Interviewer: The target is a DUF427 domain-containing protein from Trichosporonaceae, with this sequence: MLNKPGDIDIRPSKVHVQVYSQRGALLADSSSPVELDEFRCPTRYYLPRDDVKWDQLEKTDTVTKCPYKGTCDLYWAAKDDELAKPIAWEYADPLPAVDAIKGRVAFWNEQVKLLIDGVEWRKGNEQSHKGQK

The starting nanobody, numbered sequentially along its chain, is: EVQLVESGGGVVQPGGSLRLSCAASGFTLSDHDVYWYRQAAGIERELIAAILAGGLLEYVDSVKGRFTISRDNSENTMYLQMNSLRAEDTGLYYCARLDIEKNDDRIRIKLIWGQGTLVTVSS

Co-folded model of the target and the binder:
């Protein structure tokens, strides 16, 4: 029953994370992520606020509540996205179990161009993904 | 020796109600964060409600206003009152207890699960 739904693993990391909008604007650039793994989710990279390019983001009205992590009413969209879809979030006051992500911004890997140590993240990516043509 | 046993599942029509129970043994329920999850066929278990050690109640939006979590400390039992049931509420319902390991700067969170109780909402 280990590594099942609800399992979370949180760890600091020194990988270099760069985040770009789908139109190419730099949204964040950090070497101090906190990595969070959840069951059957890609690793989320929680970045310090100081590493985020706030002039490229706009606040949205999205609010969610997770009984496990707390209320999240801090969601942002890229300013260059005409649909203003939420692509980033922050737990300003998370519940104690996940305090390590407090005040950090994460992006949905699937909705941005995400580079990890210079390598573009892709869903289902192992190098095998490219060999399926 | 830590055990969680769910009961109270059954078949109910849309708009109906059920009360699920989660009986805990091997630990004091009120000292821990405990959760209700559900799993519909073909999808992952989803968190639906929590009662934290301090008594804070949390719900996901899809059940808020319809489901109520509660606890009876004298019986060491958590409950989920489910009202206004819909077909999409059909699934296997689990209770779970939070378990946290901290190792240096790494935090690992795991759940200890019960066996589940089946709820079928059918018209």
């Amino acid at each position: 029953m280990l590594n099942k739904p609800g399992d979370i693993d949180i760890r600091p990391s020194k990988v270099h994370v760069q985040v770009y909008s789908q139109r190419g604007a730099l949204l964040a650039d950090s070497s101090s992520p906190v990595e969070l793994d959840e069951f059957r989710c890609p690793t989320r990279y929680y970045l310090p606020r100081d590493d985020v390019k706030w002039d490229q983001l706009e606040k949205t009205d999205t609010v969610t509540k997770c009984p496990y992590k707390g209320t999240c009413d801090l969601y942002w969209a890229a300013k260059d996205d005409e649909l203003a879809k939420p692509i980033a979030w922050e737990y300003a006051d998370p519940l104690p179990a996940v305090d390590a992500i407090k005040g950090r911004v994460a992006f949905w890997n699937e909705q941005v161009k995400l580079l990890i140590d210079g390598v573009e993240w892709r869903k289902g990516n192992e190098q095998s993904h490219k060999g399926q043509k | 020796e830590v055990q969680l046993v769910e009961s109270g599942g059954g078949v109910v029509q849309p708009g109906g109600s059920l009360r699920l129970s989660c009986a805990a043994s091997g630990f004091t329920l009120s000292d821990h964060d405990v959760y209700w999850y559900r799993q519909a066929a073909g999808i992952e278990r989803e968190l639906i409600a929590a009662i934290l050690a301090g008594g804070l109640l949390e719900y996901v939006d899809s059940v808020k206003g319809r489901f109520t979590i509660s606890r009876d400390n004298s019986e060491n039992t958590m409950y989920l009152q489910m009202n206004s049931l819909r077909a999409e509420d059909t699934g296997l319902y689990y209770c779970a207890r939070l378990d946290i390991e901290k190792n240096d700067d790494r935090i690992r969170i795991k759940l200890i699960w019960g066996q589940g109780t089946l709820v079928t909402v059918s018209s």

Designer: Every structure and binding outcome here is a prediction, with no measurement behind it.

Interviewer: What does I107->S do, in the binder's CDR3 loop?

Designer: Predicted affinity is about the same, so the starting design stays. Position 107 makes a backbone-to-backbone hydrogen bond with target I10, which serine can supply as well as isoleucine. The pose does shift: binder Y37 and L111 take over from Y35 against target Y68, and binder L52 leaves target L95.

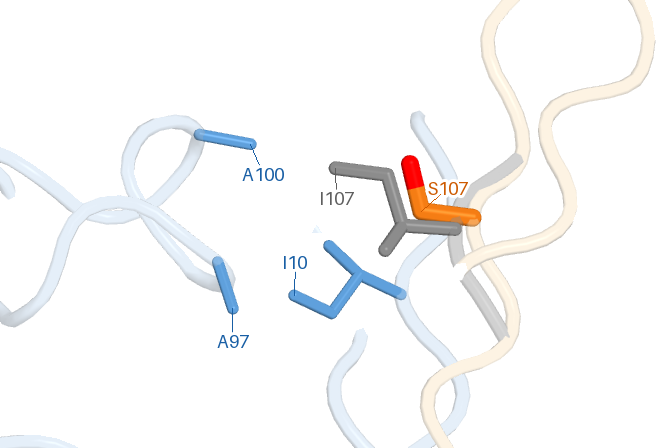
I107->S near target I10, A97 and A100, with the old side chain gray, the new one orange and the target's residues blue. Here and below, any dashes link polar atoms that lie close in one sampled model; some don't hold up in repeat predictions, and the text doesn't count them.

Interviewer: And R108->N, one residue along?

Designer: It ranks level with the start and is not kept. Arginine forms a salt bridge with target D9, whereas asparagine only grazes target M1, I8 and D9. The pose shifts, and binder Y37 gains a hydrogen bond to the backbone of target P67. Either the salt bridge contributes little or the new contacts make up for it.

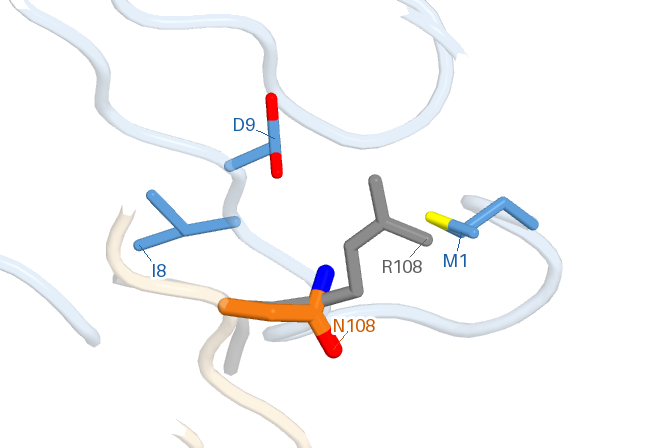
R108->N beside target M1, I8 and D9.

Interviewer: How does I107->L fare?

Designer: Computed binding goes down. The nanobody can no longer be placed reliably on the target, so there are no new contacts to compare with the bond to target I10. Leucine differs from isoleucine only in where it branches, and serine is tolerated here, so the contacts leave this unexplained.

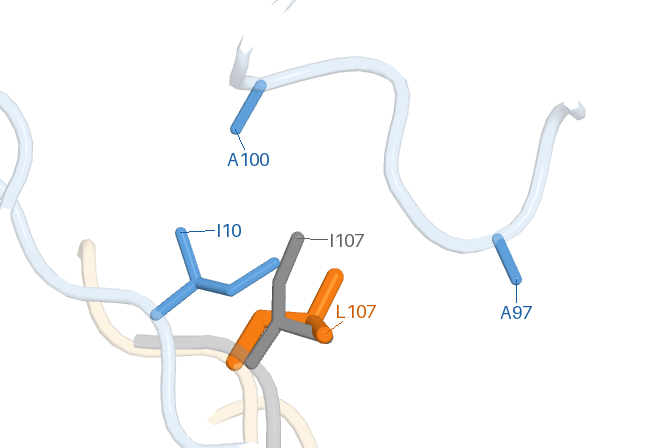
I107->L with target I10, A97 and A100.

Interviewer: What about R106->E, also in CDR3?

Designer: That design ranks worse, and its pose is uncertain. The arginine forms a salt bridge with target D9 while lying against target R11, a like charge. Glutamate might suit R11, but it would put a negative charge near D9. That repulsion is a plausible cause of the drop.

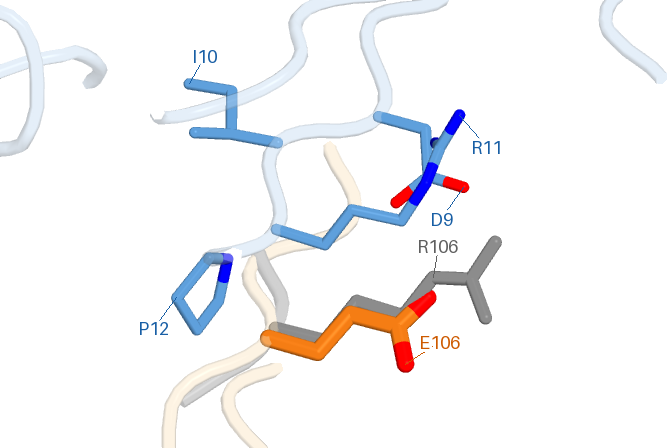
R106->E alongside target D9, I10, R11 and P12.

Interviewer: What happens with I107->H/I109->Y/K110->T together?

Designer: Predicted affinity is far lower, and no dependable pose emerges. In the starting design, binder I107 and I109 pair their backbones with target I10 and I8, like neighbouring strands in a sheet. The I109 side chain rests against target I8 and A97, and binder K110 against target D7. Tyrosine at 109 may be too bulky, but the loss cannot be assigned to any single swap.

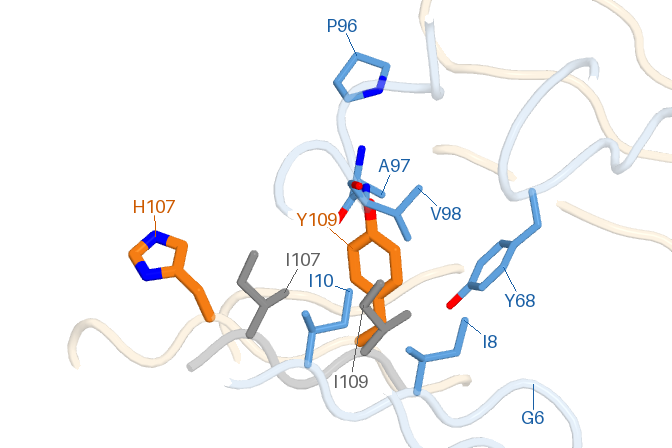
I107->H/I109->Y laid onto the earlier design's pose, with target residues including I8, I10, Y68 and A97.

Interviewer: And L52->W/E58->M/K110->H, which spans CDR2 and CDR3?

Designer: This one is far inferior by the score. Beforehand, binder L52 touches target L95, binder E58 forms a salt bridge with target K65, and binder K110 meets target D7. The swaps add bulk and remove charge at once. Without a trustworthy structure for the variant, their effects cannot be separated.

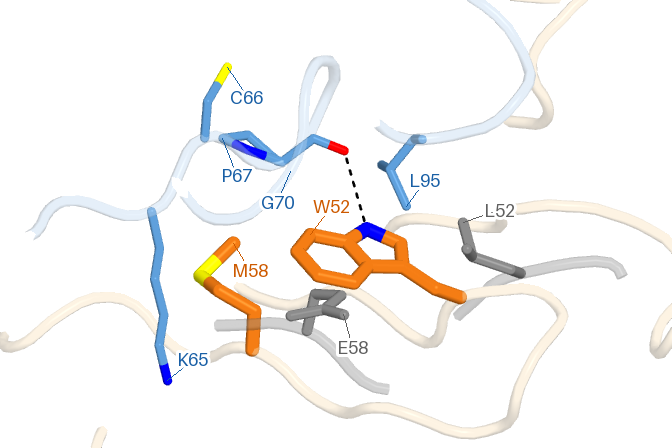
L52->W/E58->M among target K65, C66, P67, G70 and L95.

Interviewer: What does R108->H give?

Designer: Computed binding is essentially unchanged, and the start remains the best design so far. Histidine loses the salt bridge and only brushes target I8 and D9. Since asparagine also gives up that bridge without a clear cost, it seems dispensable at this position.

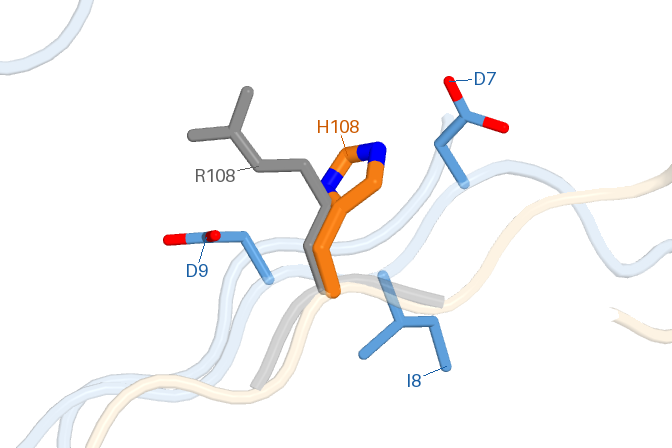
R108->H next to target D7, I8 and D9.

Interviewer: How about D105->W/R106->Y/L111->S, all in CDR3?

Designer: It ranks worse. Originally binder D105 lies against target P12, binder R106 engages target D9 and R11, and binder L111 contacts target G6. Two large aromatics and a small serine may disturb both ends of the paired stretch, but the variant's placement is too uncertain to show which matters.

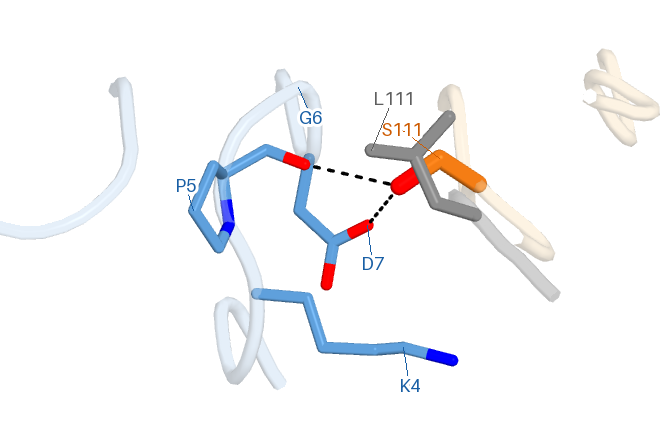
L111->S near target K4, P5, G6 and D7.

Interviewer: What comes of I107->V?

Designer: Predicted affinity holds steady, so the start is retained. Valine preserves the backbone bond to target I10, as expected of a residue well suited to strands. Binder L52 and L111 lose their contacts with target L95 and G6, at no evident cost.

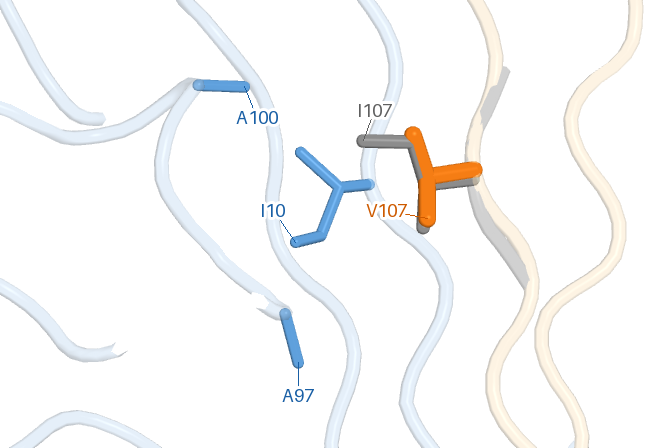
I107->V with target I10, A97 and A100.

Interviewer: And I107->R?

Designer: By the score it is roughly equal, and it is not carried forward. Arginine keeps the bond to target I10, adds hydrogen bonds to the backbone of target P96 and A97, and forms a salt bridge with target D99. Binder L111 also gains a backbone hydrogen bond to target D7. The cost of ordering a long, charged side chain and stripping its water may cancel these gains.

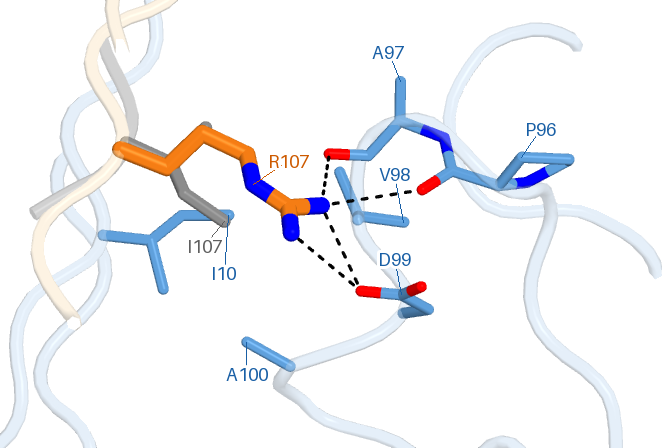
I107->R beside target I10 and the stretch from P96 to A100.

Interviewer: What does K110->Y do?

Designer: Predicted affinity is lower, with no well-defined pose. The lysine lies against target D7, where a flexible, positive side chain is probably a better match than a rigid aromatic ring. Both earlier designs that replace K110 also rank worse, though only this one isolates the position.

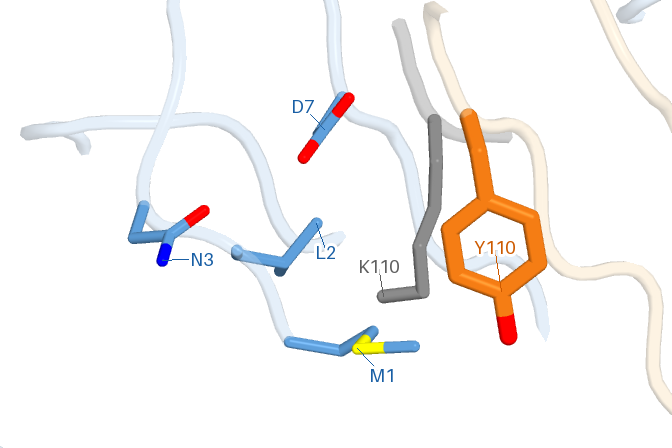
K110->Y near target M1, L2, N3 and D7.

Interviewer: How does R106->L compare?

Designer: It ranks about the same, so arginine stays. Leucine touches target D9 without a salt bridge, the like-charge pairing with target R11 disappears, and binder W113 picks up a contact with target K4. Set beside the glutamate result, this suggests that position 106 can do without a positive charge but tolerates a negative one poorly.

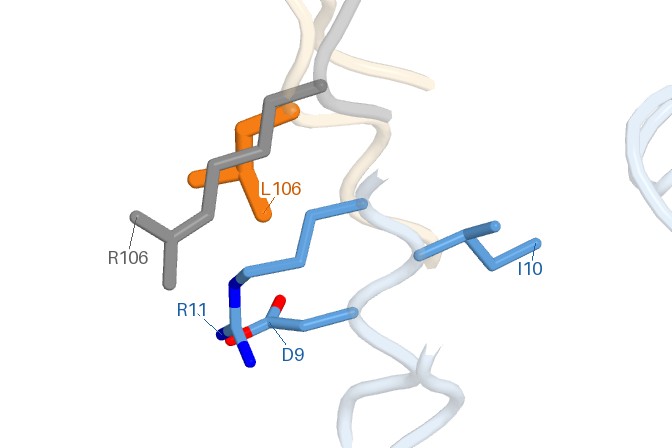
R106->L alongside target D9, I10 and R11.

Interviewer: What about A50->P, in CDR2?

Designer: Computed binding goes down. The alanine has no consistent contact with the target, and the proline design cannot be positioned with confidence, so contacts offer no explanation. Proline restricts the backbone and removes an amide hydrogen, which might distort the nanobody's own structure.

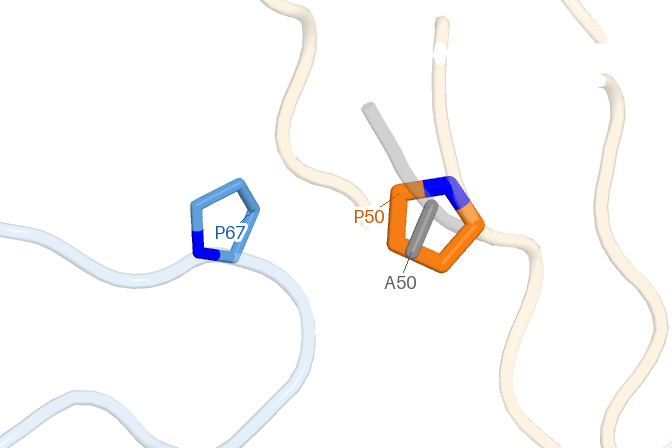
A50->P with target P67.

Interviewer: And E58->Y, in the same region?

Designer: Predicted affinity is higher, and this becomes the best design so far. Glutamate's salt bridge with target K65 gives way to a tyrosine resting against target P67. Aromatic rings fit well against proline, and covering that nonpolar surface is probably worth more than a charge pair that competes with water.

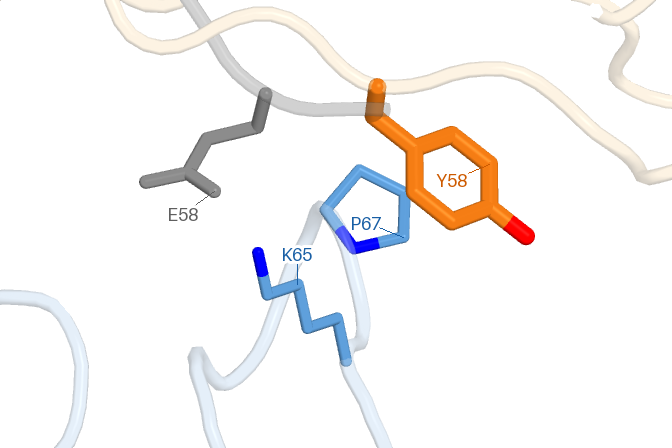
E58->Y beside target K65 and P67.

Interviewer: With Y58 in place, what does L98->M do in CDR3?

Designer: The design ranks better, and the swap is kept. In the design it is made from, leucine already contacts target Y68, and methionine has the same partner. The contacts alone do not explain the gain, though an unbranched, more flexible side chain may fit the ring more closely, and sulfur often interacts favorably with aromatics.

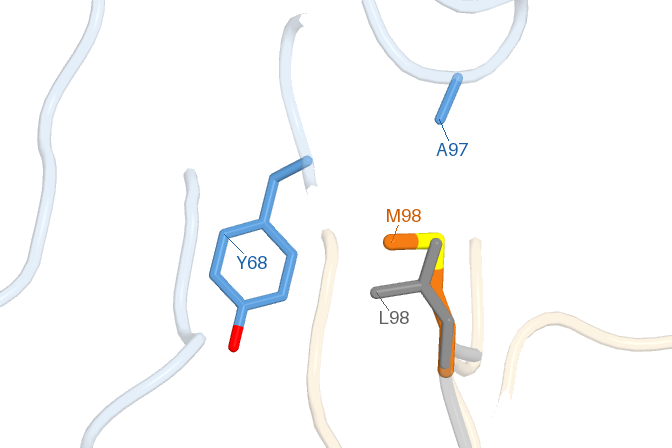
L98->M near target Y68 and A97.

Interviewer: What happens when L111->N is added to those two?

Designer: Computed binding goes up, making this the best design so far. Leucine simply leans on target G6, whereas asparagine hydrogen bonds to the backbone of target P5 and to target Y68. This spot offers polar partners, which a small amide can probably use better than a hydrocarbon. The gain comes even though binder R45 now sits near a like charge, target K4.

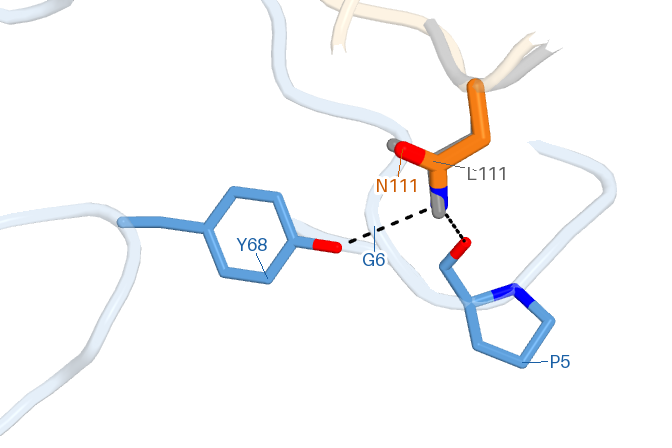
L111->N among target P5, G6 and Y68.

Interviewer: On that background, how does L56->E/K102->R/I107->V fare?

Designer: It is superior by the score, and all three swaps are kept. Neither L56 in CDR2 nor K102 in CDR3 has a lasting target contact beforehand. Now binder R102 hydrogen bonds to the backbone of target P96 and forms a salt bridge with target D99, while binder E56 just skims target K65 and T71. Binder V107 keeps the backbone bond to target I10 but loses the packing that isoleucine has there in the preceding design. R102 is the tempting explanation, but no design isolates it, and similar contacts from arginine at 107 bring no gain.

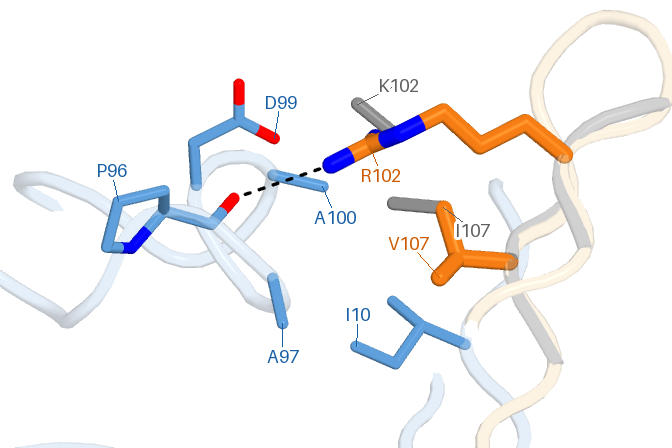
K102->R/I107->V with target I10, P96, A97, D99 and A100.

Interviewer: Which design is best overall?

Designer: The one carrying L56->E/E58->Y/L98->M/K102->R/I107->V/L111->N. Its predicted affinity is far higher than the starting design's, and its interface is modelled with confidence. Its sequence is: EVQLVESGGGVVQPGGSLRLSCAASGFTLSDHDVYWYRQAAGIERELIAAILAGGELYYVDSVKGRFTISRDNSENTMYLQMNSLRAEDTGLYYCARMDIERNDDRVRIKNIWGQGTLVTVSS

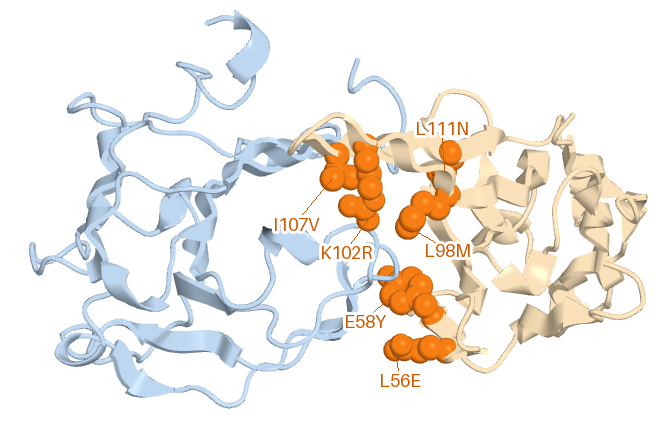
The whole final complex, with the target pale blue, the binder pale orange and the side chains that differ from the start as orange spheres.

Interviewer: So what does this target want from a binder?

Designer: The predictions favor a CDR3 that runs along the target's strand, with binder 107 and 109 bonded through their backbones to target I10 and I8. Position 107 accepts isoleucine, valine, serine or arginine, while isoleucine at 109 supplies nonpolar contact with target I8, Y68 and A97.

They also favor close cover of target P67 and Y68, with an aromatic ring at binder 58, methionine at 98 and a small hydrogen-bonding amide at 111. Each of those choices improves the ranking as a single swap, and binder Y35, Y37, L47 and L52 surround the same patch. Arginine at 102, reaching target D99, is supported only as part of a group. The salt bridges from binder 106 and 108 to target D9 each appear optional.

The things to avoid, by these predictions, are a negative charge at binder 106, leucine at 107, proline at 50 and tyrosine in place of lysine at 110. Combinations that bring large aromatics to 52, 105, 106 or 109 also rank worse, though the blame within them is unresolved.